# Mutating a helical minibinder against a hemerythrin family protein

The binder covers a mostly helical surface of a hemerythrin family protein from Rhodospirillales, where nonpolar side chains and threonines lie among several glutamates and a short loop. The binder has 69 residues and meets this surface with its first two helices.

Target sequence: MDPVVWQESWSVGNDSLDDDHKRLVSIINRVSDSMSDGQDPVWLLNDLKSYAKYHFDREEALMEAAEIEGLVEHKETHRMFVEWLTTLQATINLPEARFILLEAANEYLRDWLGRHILGTDMQYKGRI

Starting binder sequence: MTFEEKRKELEKIAIELFKELTEAVRTGESTPKEVRKLASLIRSIAAALEKDTEEAYDNAFELIDIVLN

This is the structural model for those sequences.
Amino acid sequence: MDPVVWQESWSVGNDSLDDDHKRLVSIINRVSDSMSDGQDPVWLLNDLKSYAKYHFDREEALMEAAEIEGLVEHKETHRMFVEWLTTLQATINLPEARFILLEAANEYLRDWLGRHILGTDMQYKGRI
Amino acid sequence: MTFEEKRKELEKIAIELFKELTEAVRTGESTPKEVRKLASLIRSIAAALEKDTEEAYDNAFELIDIVLN
Repeated sequence: MDPVVWQESWSVGNDSLDDDHKRLVSIINRVSDSMSDGQDPVWLLNDLKSYAKYHFDREEALMEAAEIEGLVEHKETHRMFVEWLTTLQATINLPEARFILLEAANEYLRDWLGRHILGTDMQYKGRI
Repeated sequence: MTFEEKRKELEKIAIELFKELTEAVRTGESTPKEVRKLASLIRSIAAALEKDTEEAYDNAFELIDIVLN
């Protein structure tokens, strides 16, 4: 599975938020690498969740200050991702399900970040 | 079902429900309430499997029936 690679087309026009997104890409790639190496990704999933919440809080605050329309829906997207990740963390130690759940999670994580940035975050590009 | 059969069935259900949760979040076609309900059920099944008692498994099966009907 190829790593997720940051592309300049993913820039939302805010250097701080772009740095957050680059960090999220890095963590997601480390989860994928952990699976390939047969390592337990528990700490990486904790890091991902913590960093995602940090990033979401900052992004939402900037959007609120700039009065970006669609903020409620944007927040819902963030909450659904956190809910999904929390549920993955609860199920990761199920002995026979572990590989299947991690493989599904890896595919989703890689897809989600790109779609979120290019679809949802682009709505505020240049305004925060 | 035997103790082992109950455990295996609950693991199978958790996998199937997690795939449904992933699809629900991916498509955005489910409401936040529907997503939270499914996520909560999955976490309850996982907790029962961690507790690893027949009583916990039986309670989980009852909860699955209540939530999914």

All structures here are predictions, and every effect on binding is judged by scoring those models rather than by experiment. Each round mutates the reference, meaning the best design up to that point, and is compared with it. Mutations are always in the binder, and all residues numbered above 69 belong to the target.

## Round 1

R43→H, in helix 2, is far inferior to the starting design by the score. The arginine forms a salt bridge with target E83, hydrogen-bonds to T87 and lies against A90. Histidine keeps a hydrogen bond to T87 and touches T86, but loses E83 and A90. A shorter, largely neutral side chain probably cannot replace the charge pair. The starting design remains the reference.

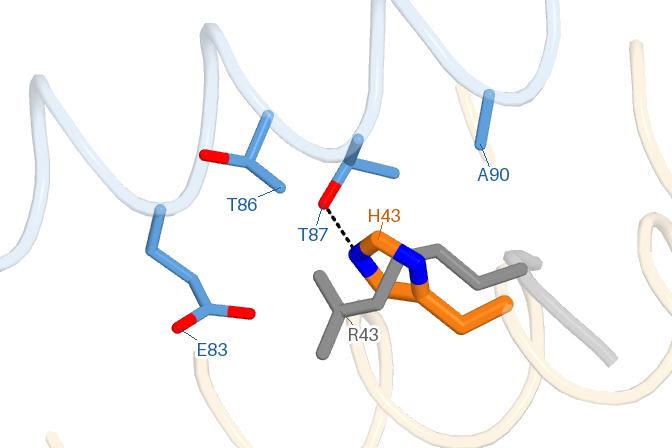
Binder R43→H near target E83, T86, T87 and A90, with the old side chain in gray, the new one in orange and target residues in blue. Throughout, dashed lines are the polar contacts of just the one model drawn; only those that persist from model to model count as bonds in the text.

## Round 2

E11→F in helix 1, with R36→K, A46→Y and L49→K in helix 2, is expected to hurt binding greatly. F11 removes a negative charge beside target E96 and reaches A97, while Y46 adds L94 to its contacts with A90 and T91. K36 only grazes E83, as the arginine does, and binder A39 loses that residue. K49 puts a charged side chain against nonpolar L94. Added bulk or the misplaced charge could be responsible, and all four mutations are discarded.

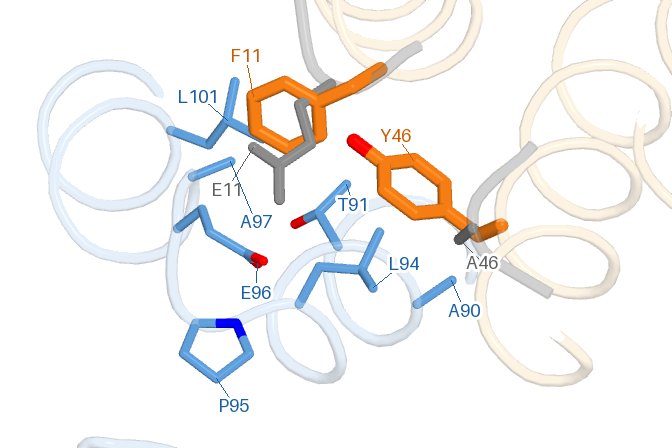
A46→Y and E11→F, with target A90, T91, L94, P95, E96, A97 and L101.

## Round 3

V25→I, in helix 1, is superior by the score and enters the reference. Valine touches target M80 and Y108, whereas isoleucine touches M80 and W84. The extra methylene group plausibly improves the nonpolar fit against the tryptophan ring.

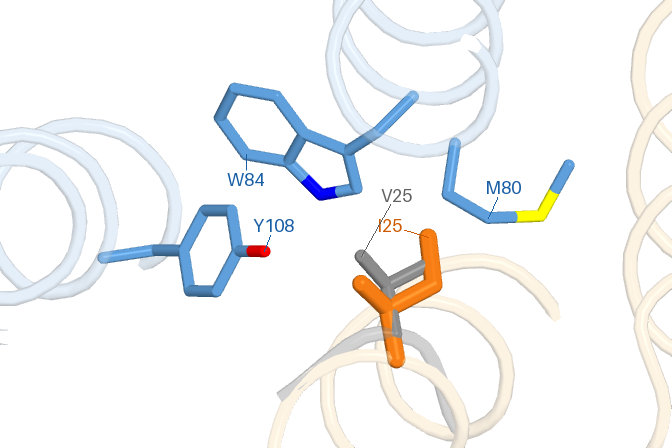
V25→I, with target M80, W84 and Y108.

## Round 4

Combining E11→V in helix 1 with A39→G in helix 2 is expected to help, and both are carried forward. Valine still rests against target E96 but no longer brings a like charge to it. G39 gives up the alanine's packing against E83 and only brushes E83 and T87. Binder R7 replaces K8 as the salt-bridge partner of E96, and binder R36 trades a salt bridge with E76 for contact with E83. Relief of repulsion is a reasonable explanation, though neither mutation is tested alone.

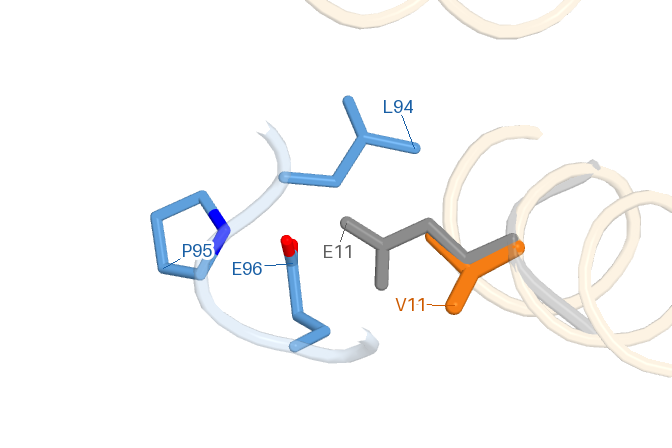
E11→V, with target L94, P95 and E96.

## Round 5

S30→K, in the loop between helices 1 and 2, leaves the score about level and is not retained. Serine has only a glancing contact with target M80, and lysine finds no steady partner. Binder A46 gains contact with T91, to no evident benefit. Position 30 appears peripheral.

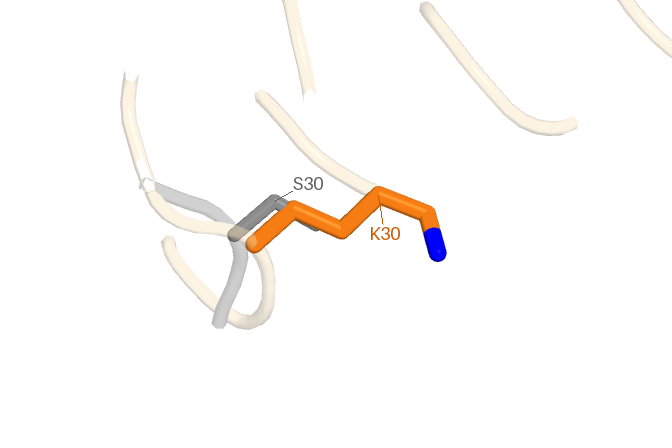
S30→K, with no target residue near enough to be drawn.

## Round 6

F18→M in helix 1 and R43→D in helix 2 together give a far inferior score and are dropped. Methionine preserves the phenylalanine's contacts with target W84, T87, L88 and L101. Aspartate loses both the E83 salt bridge and the T87 hydrogen bond, and hardly reaches T87 or A90. Binder I25 also loses M80. The short, acidic residue at 43 is the likelier cause, although this round cannot separate the two.

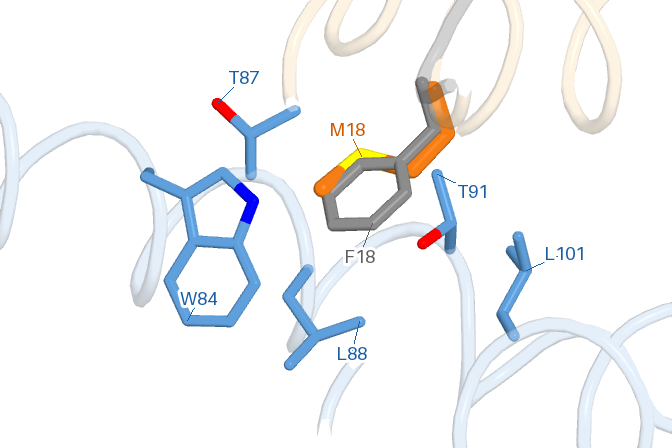
F18→M, with target W84, T87, L88, T91 and L101.

## Round 7

F18→S and L21→M in helix 1, plus P32→N and R43→E in helix 2, are expected to hurt, so the reference stands. Small, polar S18 keeps only target L101 from its nonpolar cluster, while M21 retains W84 and T87. N32 adds a hydrogen bond to E76 and contact with M80. E43 hydrogen-bonds to T87, including its backbone, but cannot pair with E83. Binder R36 regains its E76 salt bridge and touches M80, while approaching the like-charged R79. The new polar contacts may partly offset the losses at 18 and 43.

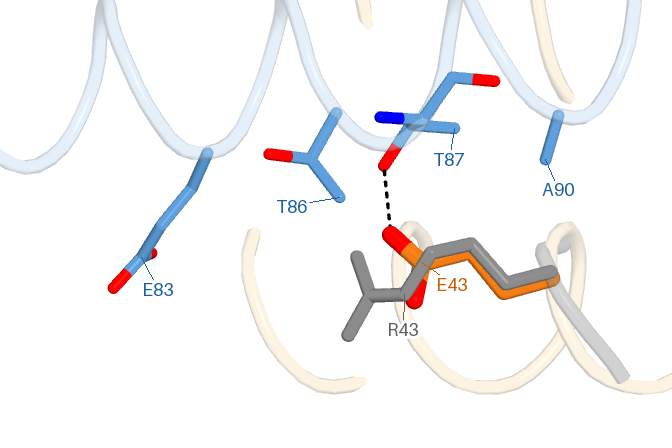
R43→E, with target E83, T86, T87 and A90.

## Round 8

A design carrying R7→Y, I15→L and F18→W in helix 1 and R43→Q in helix 2 is far inferior by the score and is set aside. Y7 and Q43 reduce the salt bridges with target E96 and E83 to hydrogen bonds, and Q43 no longer hydrogen-bonds to T87. L15 keeps A97 and L101 but loses I100, while W18 extends to A104 and A105. Binder V11 and R36 also lose contact with E96 and E83, respectively. No single cause is isolated, but the loss of R43 again accompanies a decline.

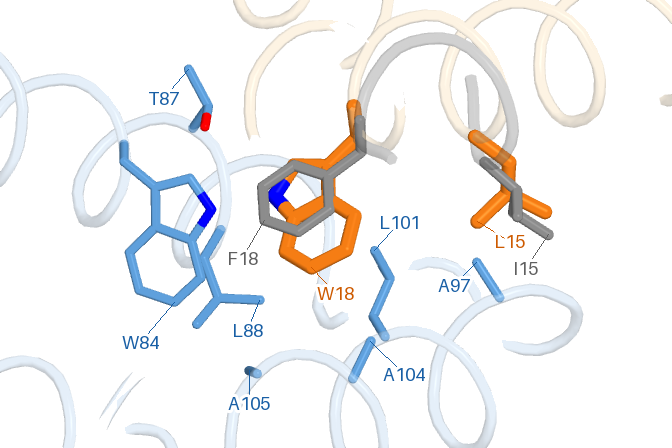
F18→W and I15→L, with target W84, T87, L88, A97, L101, A104 and A105.

## Round 9

With K19→L in helix 1 and L49→V in helix 2, the score is essentially unchanged, and neither is kept. K19 has no steady partner, and leucine only skims target A104. V49 still meets L94. Binder V11 shifts from E96 to P95, I15 loses I100, and the salt bridge from R7 to E96 disappears, suggesting that this charge pair is dispensable.

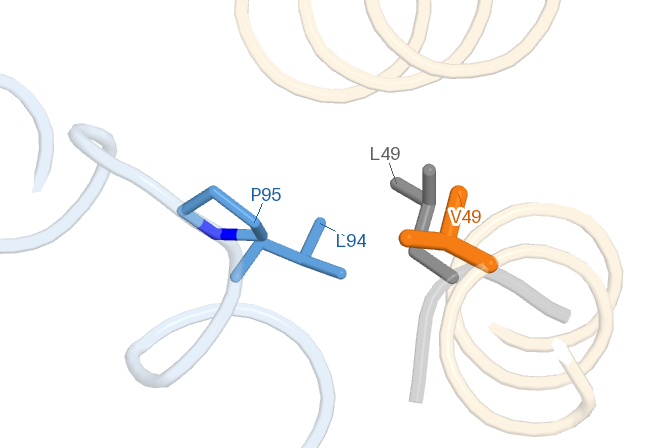
L49→V, with target L94 and P95.

## Round 10

F18→W in helix 1, paired with A46→I in helix 2, is expected to hurt substantially and is rejected. Both side chains reach more of the target: W18 adds A104 and A105, and I46 adds T91 and L94 to A90. Binder I15, however, loses I100. The larger residues may disturb how the helices sit, which would also fit rounds 2 and 8, but neither enlargement is tested alone.

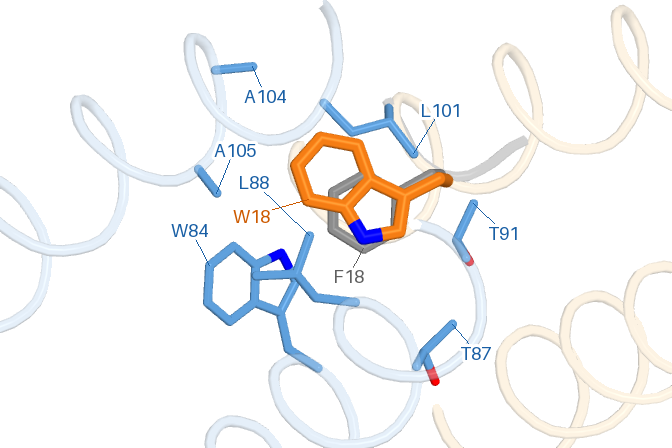
F18→W, with target W84, T87, L88, T91, L101, A104 and A105.

## Round 11

The score rates I42→M, in helix 2, inferior, and isoleucine stays. Methionine touches target T91 as well as T87, but its neighbors' contacts change. Binder F18 and R43 both lose packing against T87, and I15 loses L101, while F18 gains A105 and A46 gains T91. The compact, β-branched isoleucine may be what lets the surrounding side chains settle around T87.

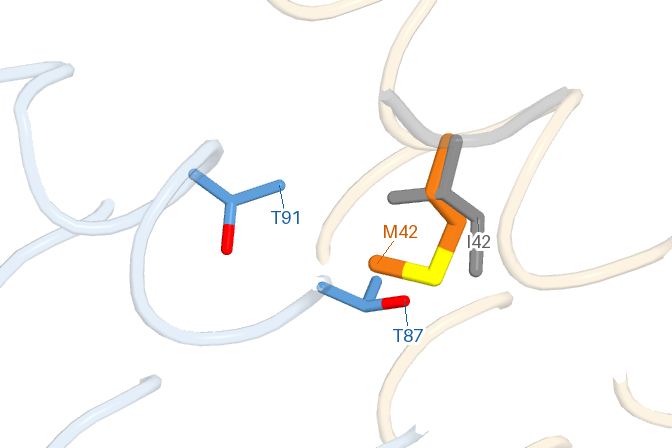
I42→M, with target T87 and T91.

## Round 12

F18→I in helix 1, together with P32→R, R36→K and L49→N in helix 2, proves far inferior by the score, and none is adopted. I18 keeps target T87, L88 and L101 but loses W84. R32 forms a salt bridge with E76 at the price of lying near the positive R79. K36 still touches E83, and polar N49 still meets L94. Binder V11 loses E96 and R26 loses Y108. Poorer coverage of W84 is one plausible cause among several.

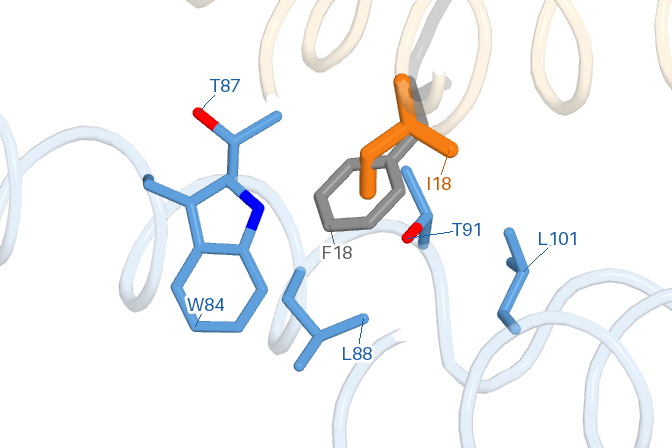
F18→I, with target W84, T87, L88, T91 and L101.

## Round 13

L49→V alone, in helix 2, is expected to make little difference and is not taken up. The smaller hydrophobic residue maintains contact with target L94. Binder R7 and V11 lose E96 and A46 loses A90 without a clear penalty, again suggesting that direct contact with E96 matters little.

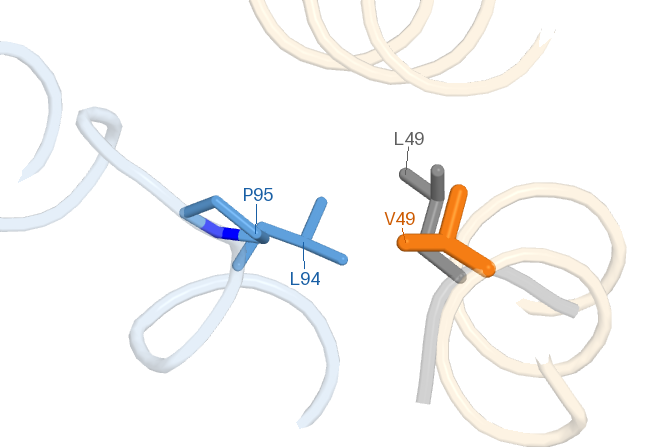
L49→V, with target L94 and P95.

## Round 14

A14→I in helix 1 and Y57→F in helix 3 score on a par with the reference, which is unchanged. Isoleucine reaches target T91, where alanine has no steady contact. Position 57 stays clear of the target with either ring. The added contact seems to be tolerated without bringing a gain in this pairing.

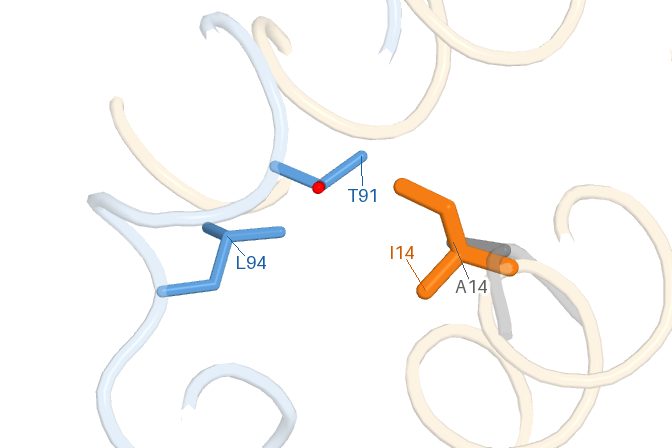
A14→I, with target T91 and L94.

## Round 15

R7→K in helix 1 with I42→L in helix 2 is expected to hurt severely, and both are discarded. K7 loses the salt bridge and scarcely contacts target E96. L42 adds T91, and as with M42, binder F18 exchanges T87 for A105 while A46 gains T91. Because the R7 bridge disappears harmlessly in rounds 9 and 13, suspicion falls on the leucine, although it is not isolated.

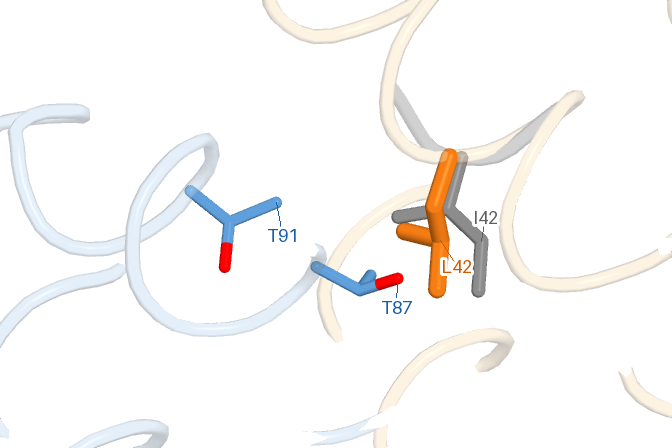
I42→L, with target T87 and T91.

## Round 16

On its own, F18→M in helix 1 is about equivalent by the score, so phenylalanine is retained. Flexible, nonpolar methionine covers the same target residues, W84, T87, L88 and L101, implying that an aromatic ring is not essential. This result points to R43→D as the source of the large decline in round 6.

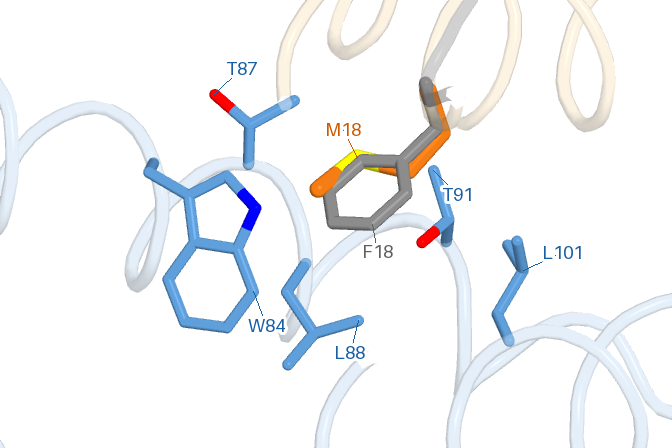
F18→M, with target W84, T87, L88, T91 and L101.

## Round 17

E4→K, A14→I and A24→G in helix 1, with S30→K in the following loop, are superior by the score, and all four join the reference. I14 again reaches target T91. Positions 4 and 24 have no steady target contact before or after, K30 grazes M80 much as serine does, and binder I25 loses M80. The contacts do not explain the gain, since A14→I and S30→K each appear in earlier neutral rounds. Added positive charge might suit the target's glutamates, but that is conjecture.

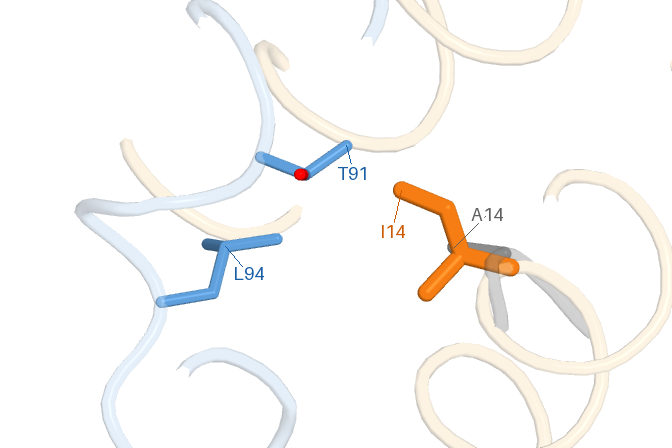
A14→I, with target T91 and L94.

## Round 18

P32→E, in helix 2, is expected neither to help nor to hurt appreciably, and proline stays. Proline lies against target E76 and M80. Glutamate keeps M80 and forms a salt bridge with R79, but sits close to the like-charged E76. Attraction and repulsion may roughly cancel, mirroring the conflict that R32 meets in round 12.

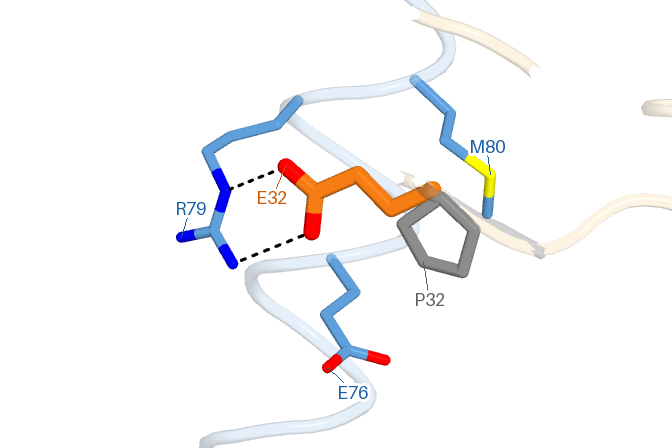
P32→E, with target E76, R79 and M80.

## The final design

The best design overall comes from round 17 and carries E4→K, E11→V, A14→I, A24→G, V25→I, S30→K and A39→G. It is far superior to the start by the score, and its interface is predicted with confidence.

Final binder sequence: MTFKEKRKELVKIIIELFKELTEGIRTGEKTPKEVRKLGSLIRSIAAALEKDTEEAYDNAFELIDIVLN

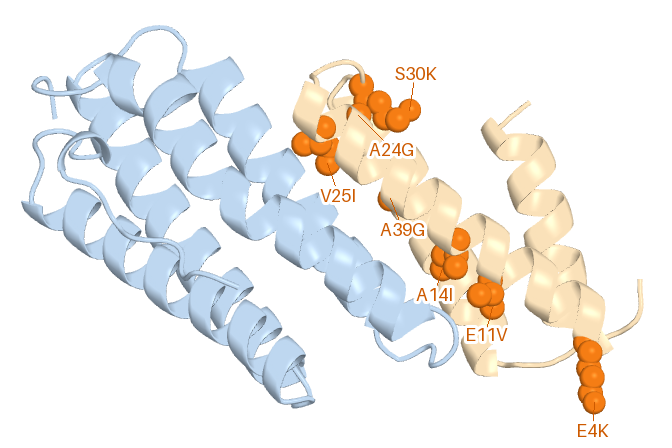
The whole final complex, with the target in pale blue, the binder in pale orange and side chains that differ from the start as orange spheres.

## What this target wants from a binder

The predictions favor nonpolar coverage of target W84, T87, L88 and L101, centered on phenylalanine or methionine at binder position 18. Around it, L21 and I25 meet W84, T22 hydrogen-bonds to W84, and I15 covers A97, I100 and L101. Isoleucine is preferred to valine at 25.

On helix 2, the models favor arginine at 43, which pairs with target E83 and hydrogen-bonds to T87; every design that replaces it is inferior. Isoleucine is preferred at 42, and either leucine or valine suits 49, opposite L94. At 11, valine appears preferable to an acidic residue facing E96, although that evidence comes from a paired mutation.

The predictions argue against tryptophan, serine or isoleucine at 18, bulky residues at 46 and polar residues at 49, with the caution that these are seen only in combinations. Charges at 32 show no benefit, probably because target E76 and R79 lie side by side. Overall, the models favor preserving the fit around W84 and T87 over reaching additional target residues with larger side chains.